User: The target is a bacterial ATP-dependent zinc protease, possibly just one domain of it: MGKGESVRPTVGWREWVSLPDIGIDRIKGKIDTGARTSALHAVDLHQYFDEGVLRIRFRVYPVQRDSTSHLTCDAEVIDERSVKISAGVAEVRPVIRTNLCLGASCWPIDLTLTDRASMGFRLLLGRRALQRRVLVDPSRSFLSLDPTS

The starting antibody Fv, numbered sequentially along each chain, is: VH: DVQLQESGPSLVKPSQTLSLTCSVTGDSVSKGAWSWIRKFPGNRLEYMGYVLTPRLAYYNPSLKSRISITRDTSKNQYYLDLNSVTTEDTATYYCANGALDYWGQGTLVTVSA VL: DIVLTQSPATLSVTPGNSVSLSCRASQSVLNRLHWYQQKSHESPRLLIKAATTLVSGIPSRFSGSGSGTDFTLSINSVETEDFGMYFCQQYEYFPLTFGGGTKLEIK

Predicted structure:
């Protein structure tokens, strides 16, 4: 790579990614440039202390439209965010930090967890996760290497 | 070793705010969660809540909007504020770390007219 | 809230004898249960963490067993310094909750 050049891969508006620190080897993510913060659909959210560290245990269904296969995940809770879900109504969501692998690269992202159903996507990747990492082509899909080859 | 020490008034009048300070040595209040617990007459212990970050605190639903737990990392202290107290809030108040393995000595607070 | 029920409420024992204290949870707390000793005018002292792990510096005559909903604190050969209150505490669910305690007293 030359000095002063940015090598950012082009990705589609949706991609196959992995979240290896929480054991998700393959999940479909929507590239959501309209959102600042990323979100993961997760159920059975359960916060607890382990040796003074706030942790959260949760379940994820990484295969779209499949409610029979799930993963139990566990991560440190680093923050919480209030997210507006309708006019005058907000939901408080826990935040975890975990590595996202997209294409040939992995880097840490902040990820809100919500048990509200998400249309078509378990994972939404916001601007904070993607800034300075990728260029988005909204007309294309699945441009990056599938993590399960 | 971690040491915690409560300080504040021993007598508070009903309807006032009970305010306590926990001074911490041997660890930083910026790391991990920091808790308040109280023990009522008759030996009942109640977990009151914790503070983890300025945006992340937990409060026992039994205390709801009456409680606030905050921290000051520059002084290495964290605080309990309990609003609108009644005689039922008379208890010994303890600060403790998030793992609840280090406790302060406790301070008795009496709520009385 | 998770209710922890300790029994007996009071246990009278002659020094040198062994005792067992019971703590039952209203639902499973896995192994996330602590045992504390509290003597008069002192703060609680952690004895056993995670149901079975003896805390460093606590005498080996103390032991913990159980998981899920049923837990036991055992004291082999009780000494005079062991008299006082004993509390169990769960940390699987918020709010954290404590048992009502068992008073260990001299017979």
């Amino acid at each position: 790579m030359g000095k002063g050049e940015s090598v950012r891969p082009t990705v589609g508006w949706r991609e196959w990614v992995s979240l290896p620190d929480i054991g998700i080897d393959r999940i479909k993510g929507k590239i959501d440039t309209g959102a600042r913060t990323s979100a993961l659909h997760a159920v059975d959210l359960h916060q607890y202390f382990d040796e003074g560290v706030l942790r959260i245990r949760f379940r994820v269904y990484p295969v779209q439209r499949d409610s029979t296969s799930h993963l139990t995940c566990d991560a440190e809770v680093i923050d919480e965010r209030s997210v507006k879900i309708s006019a005058g109504v907000a939901e408080v969501r826990p935040v975890i930090r975990t590595n996202l692998c997209l294409g040939a690269s992995c880097w840490p992202i902040d990820l809100t967890l919500t048990d509200r159903a998400s249309m078509g996507f378990r994972l939404l990747l916001g601007r904070r996760a993607l800034q300075r990492r990728v260029l988005v082509d909204p007309s294309r899909s699945f441009l990056s290497l599938d993590p399960t080859s | 070793d971690v040491q915690l020490q409560e300080s504040g008034p021993s007598l508070v009048k009903p309807s006032q705010t009970l305010s306590l300070t926990c001074s911490v040595t041997g660890d930083s209040v910026s790391k991990g969660a920091w808790s308040w617990i109280r023990k009522f007459p008759g030996n009942r212990l109640e977990y009151m809540g914790y503070v983890l970050t300025p945006r992340l605190a937990y409060y026992n639903p039994s205390l709801k909007s009456r409680i606030s737990i905050t921290r000051d990392t520059s002084k290495n202290q964290y605080y309990l504020d309990l609003n609108s107290v009644t005689t039922e809030d008379t208890a010994t108040y303890y600060c403790a770390n998030g793992a609840l393995d280090y406790w302060g000595q406790g301070t008795l607070v009496t709520v009385s007219a | 809230d998770i209710v922890l029920t300790q029994s007996p409420a009071t246990l009278s024992v002659t020094p040198g004898n062994s005792v067992s204290l019971s703590c039952r949870a209203s639902q499973s707390v896995l192994n996330r249960l602590h045992w504390y000793q509290q003597k008069s005018h002192e703060s609680p002292r952690l004895l056993i963490k995670a149901a079975t792990t003896l805390v460093s510096g606590i005498p080996s005559r103390f032991s913990g067993s159980g998981s899920g909903t049923d837990f036991t604190l055992s004291i082999n050969s009780v000494e005079t310094e062991d008299f006082g209150m004993y509390f169990c505490q769960q940390y699987e669910y918020f709010p954290l909750t404590f048992g009502g305690g068992t008073k260990l007293e001299i017979k």

Reply: All structures and binding effects discussed here come from computation rather than measurement.

User: The first round pairs light R32W with light E92L. R32 rests against target Y48, near the similarly charged target R57, while E92 hydrogen-bonds to target H46 and forms a salt bridge with R57. What does the pair do to the strength of the complex?

Reply: It is predicted to weaken it greatly, with no reliable bound arrangement emerging. Leucine cannot reproduce glutamate's polar side-chain contacts, and tryptophan may be too bulky, but this round cannot separate the two effects. The starting design remains the parent sequence.

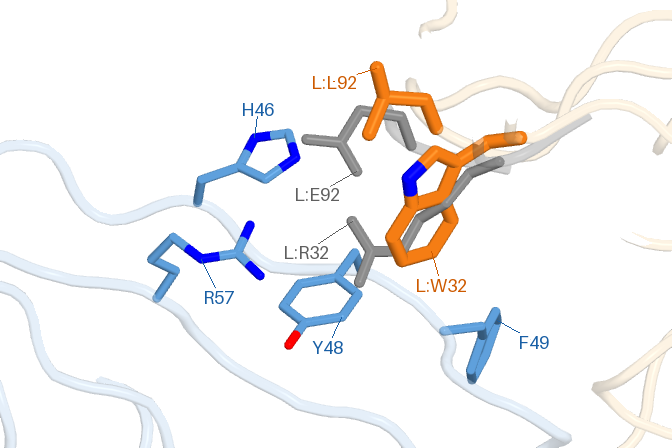
Light R32W and E92L are shown by target H46, Y48, F49 and R57, with old side chains gray, new ones orange and target residues blue. Dashes in these pictures mark polar contacts in a single prediction; the description keeps to bonds found in a majority of the models.

User: Heavy A99, in CDR-H3, grazes target E51 and G52. Would you expect A99G to help this binder engage the target?

Reply: Yes, the prediction says it should help. G99 only brushes G52, while heavy T53 gains contact with target D79. Removing the methyl group may let the binder settle closer against this target loop. A99G joins the parent sequence.

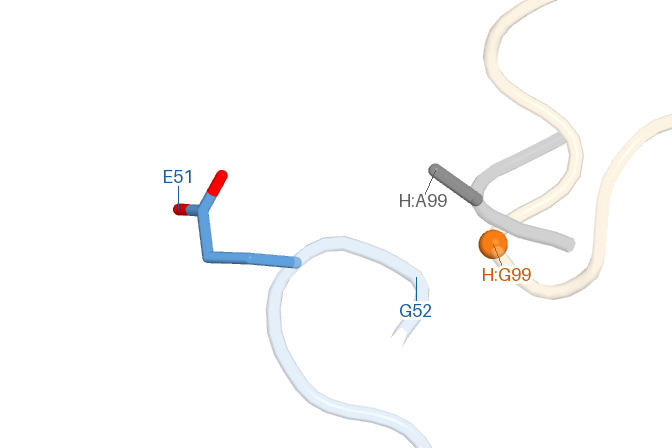
Heavy A99G is shown beside target E51 and G52.

User: Next door, heavy G98 makes faint contact with target F49 and G52. True or false: relative to the parent sequence, G98A would favor binding.

Reply: True, as modelled. A98 packs against both residues, and light R32 gains a salt bridge with target D50. The methyl group probably fills a small gap beside the F49 ring. G98A is carried forward.

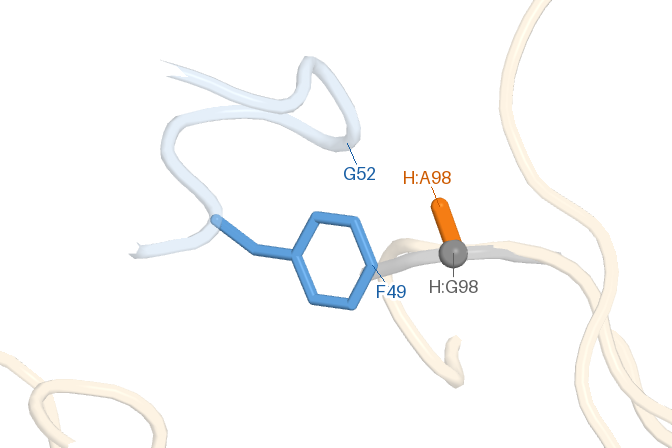
Heavy G98A is shown with target F49 and G52.

User: Light N31, in CDR-L1, has no lasting contact with the target. Does N31S leave binding intact?

Reply: Yes, predicted binding is essentially untouched. Serine makes no steady contact either, which probably explains why exchanging these small polar residues matters so little. The parent sequence keeps N31.

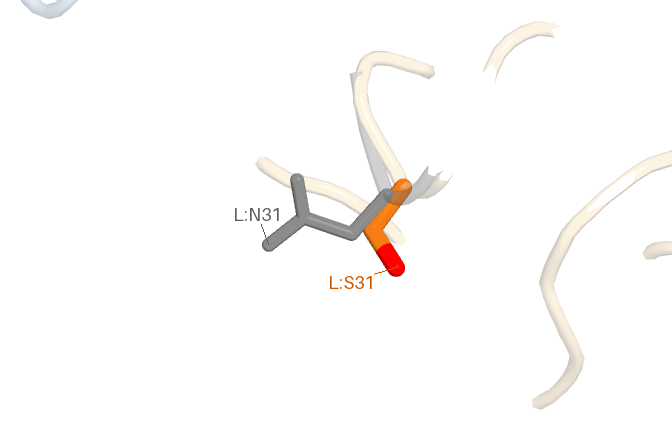
Light N31S is shown with no target residue near enough to draw.

User: Heavy L52, in CDR-H2, lightly touches target L54, V77 and I78. Say we engineered L52E into the binder. Gain, loss, or no real change?

Reply: A large predicted loss, without a trustworthy pose to inspect. Glutamate would bring a negative charge to hydrophobic residues flanked by the acidic target E76 and D79, so repulsion and the cost of shedding water are plausible causes. L52 stays.

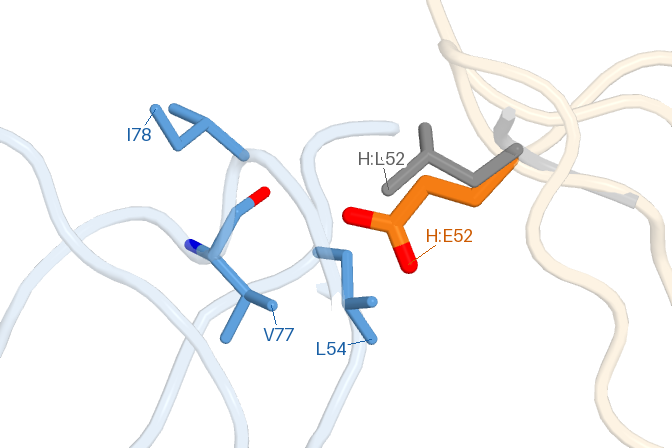
Heavy L52E is laid onto the earlier design's pose, near target L54, V77 and I78.

User: Heavy A98 sits against target F49 and G52. Might the A98M variant be expected to bind more poorly?

Reply: Yes, much poorer binding is expected, and no convincing complex forms in the model. A gap that suits a methyl group probably cannot hold methionine's long side chain. The parent sequence retains alanine.

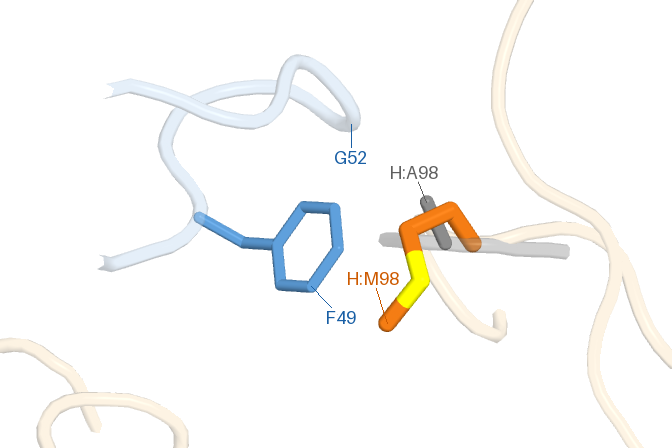
Heavy A98M is shown next to target F49 and G52.

User: Light Y91, in CDR-L3, packs against target F49. What does Y91M do to the strength of the complex?

Reply: Nothing notable, by prediction. Methionine also packs against F49, suggesting that this position needs hydrophobic surface more than an aromatic ring or hydroxyl. The mutation is not adopted.

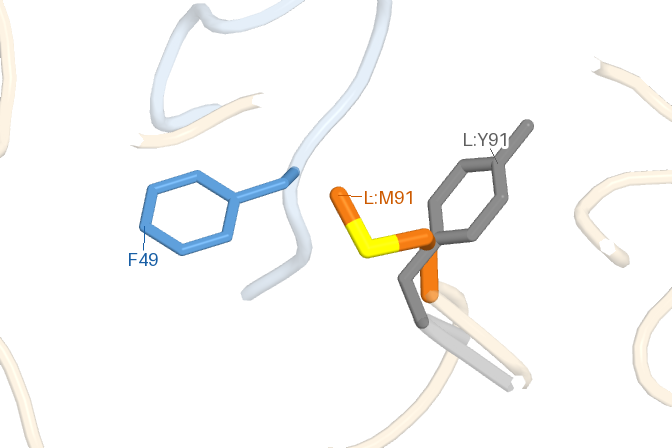
Light Y91M is shown with target F49.

User: Back at heavy A98, with its contacts to target F49 and G52, would you expect A98Y to help engagement?

Reply: No, it should hinder engagement severely, and the model finds no dependable pose. Alanine outperforms glycine, methionine and tyrosine here, which fits a space with room for a methyl group and little more. A98 stays.

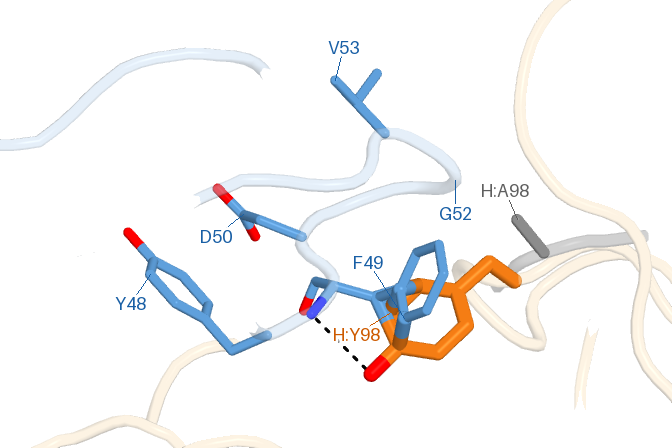
Heavy A98Y is shown among target Y48, F49, D50, G52 and V53.

User: This round combines light K49R and light E92D. Framework residue K49 now just grazes target E51, while E92 hydrogen-bonds to target H46 and pairs with target R57. True or false: these mutations would favor binding.

Reply: False; they are predicted to disfavor it strongly, leaving the bound arrangement uncertain. Both preserve charge, so geometry is the likelier problem. Aspartate may be too short to reach H46 and R57 together, or arginine may fit badly at 49. Neither can be singled out, and neither is kept.

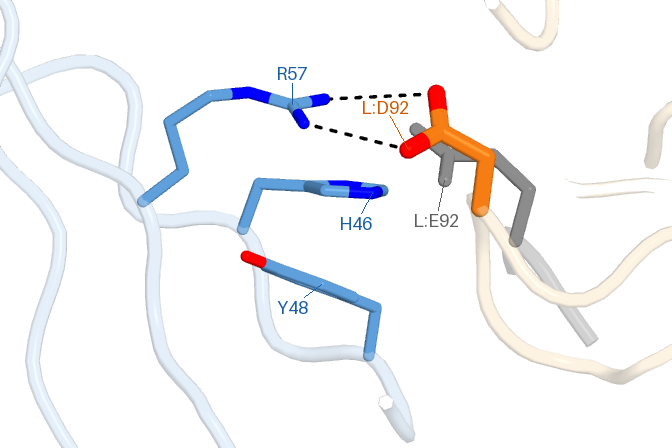
Light E92D, one of the two mutations, is shown with target H46, Y48 and R57.

User: Light R32 lies against target Y48, near R57, and now has its salt bridge to target D50. Does R32W alone leave binding intact?

Reply: No, it badly impairs predicted binding, and no credible pose results. Tryptophan removes the like charge near R57, but it also gives up the D50 pairing and puts a rigid double ring in place of a flexible chain, which probably costs far more. R32W could therefore account for the first round's loss, although the parent differed then, and the effect of E92L remains unknown. R32 stays.

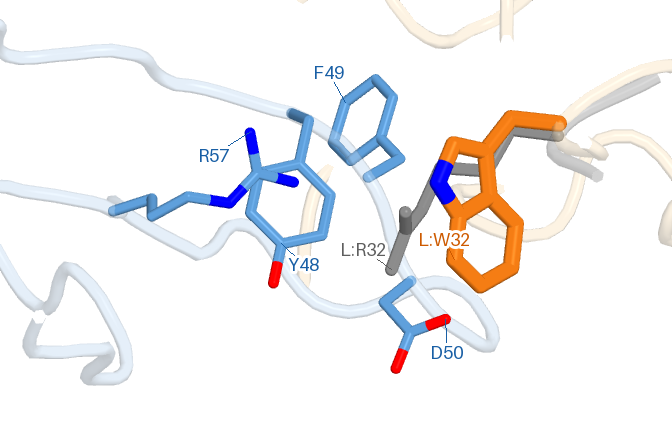
Light R32W is placed on the earlier design's pose, beside target Y48, F49, D50 and R57.

User: Heavy L56 packs against target D79 and E80, and light L96 against target F49. Say we introduced heavy L56E and light L96F together. Gain, loss, or no real change?

Reply: A steep loss is predicted, with no well-defined complex. Glutamate would face two acidic target residues, and phenylalanine could crowd F49. Either or both may be responsible. The parent sequence keeps both leucines.

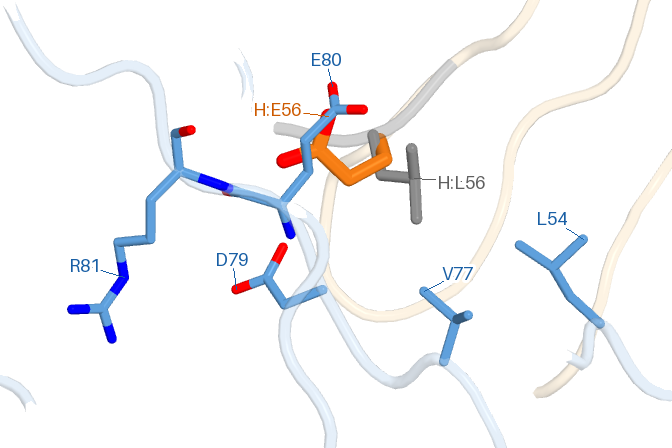
Heavy L56E is overlaid on the earlier design's pose, near target L54, V77, D79, E80 and R81.

User: Heavy G99 makes only glancing contact with target G52. Might G99L be expected to bind more poorly?

Reply: Yes, far poorer binding is expected. Leucine does pack against target E51 and G52, and heavy L52 gains packing with target L54, but heavy T53 loses its contact with target D79. Added contacts need not mean a better fit. With glycine favored over both alanine and leucine, a side chain here probably shifts the binder out of its best position. G99 is retained.

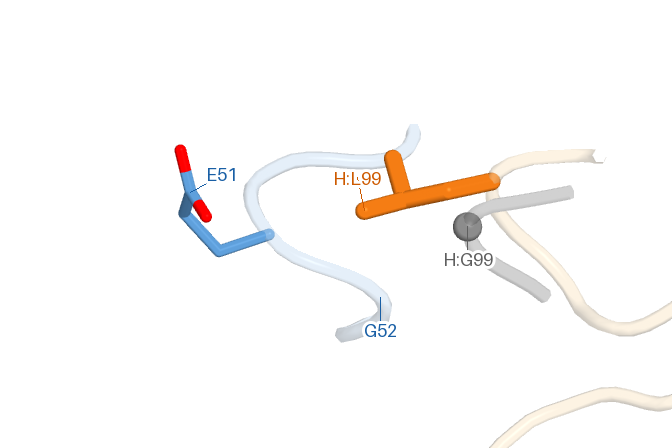
Heavy G99L is shown against target E51 and G52.

User: Returning to heavy L56, which rests on target D79 and E80, what does L56F do to the strength of the complex?

Reply: It weakens it in the prediction. Phenylalanine keeps contact with E80 and reaches target V92, but no longer packs against D79. The flat ring may follow this surface less well than leucine's branched side chain. L56 stays.

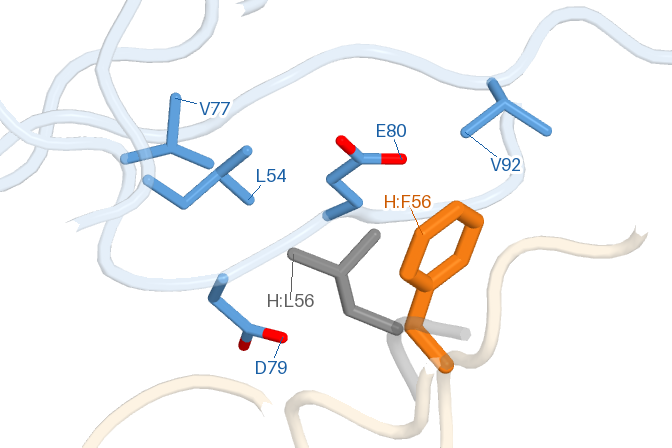
Heavy L56F is shown with target L54, V77, D79, E80 and V92.

User: Now take heavy L52K with light N31S. L52 skims target L54, V77 and I78, and N31 has no steady target contact. Would you expect the pair to help engagement?

Reply: Yes, the modelling says it should help. K52 packs against L54 and I78 and forms a salt bridge with target E76, while S31 still makes no lasting contact. Since N31S alone changed little in the same parent, lysine probably supplies the gain. Its hydrocarbon stem can cover the hydrophobic residues while its positive tip reaches E76, which also fits the loss seen with glutamate here. Both mutations enter the parent sequence.

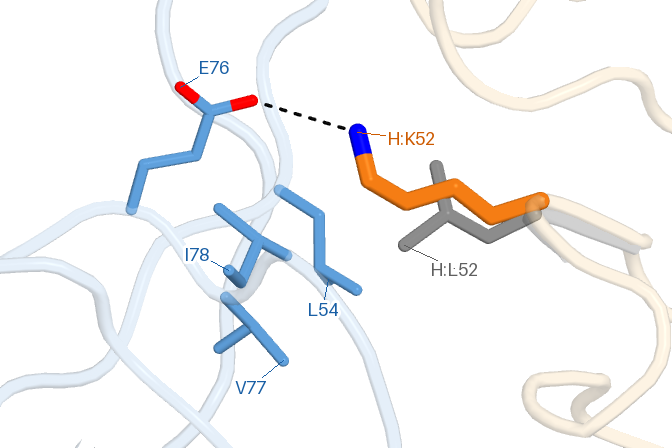
Heavy L52K is shown with target L54, E76, V77 and I78.

User: Which design comes out best overall?

Reply: The one carrying heavy L52K, G98A and A99G plus light N31S. It is predicted to bind far better than the start, though confidence in its interface is only moderate. Its sequence is: VH: DVQLQESGPSLVKPSQTLSLTCSVTGDSVSKGAWSWIRKFPGNRLEYMGYVKTPRLAYYNPSLKSRISITRDTSKNQYYLDLNSVTTEDTATYYCANAGLDYWGQGTLVTVSA VL: DIVLTQSPATLSVTPGNSVSLSCRASQSVLSRLHWYQQKSHESPRLLIKAATTLVSGIPSRFSGSGSGTDFTLSINSVETEDFGMYFCQQYEYFPLTFGGGTKLEIK

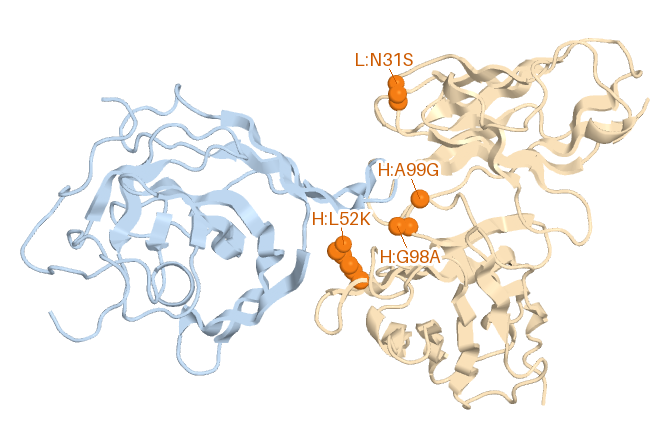
The whole final complex is shown with the target pale blue, the binder pale orange and the side chains that differ from the start as orange spheres.

User: What does this target want from a binder?

Reply: The predictions favor a close hydrophobic fit around target F49, supplied by heavy A33, Y50 and A98 and light Y91, F94 and L96, with Y50 and F94 also covering target L54. Light 91 tolerates methionine. Beside target G52, size appears decisive, with alanine preferred at heavy 98 and glycine at heavy 99.

Around that core, they favor complementary charges. Heavy K52 pairs with target E76, heavy R55 with target D79, and light R32 with target D50. Heavy T53 also hydrogen-bonds to D79, and heavy 56 prefers leucine to phenylalanine. Light E92 links target H46 and R57 and seems worth keeping, though it is never changed alone.

They disfavor bulky side chains at heavy 98 and 99, tryptophan at light 32, and negative charge at heavy 52, where the target's acidic stretch appears to want a long, positive side chain.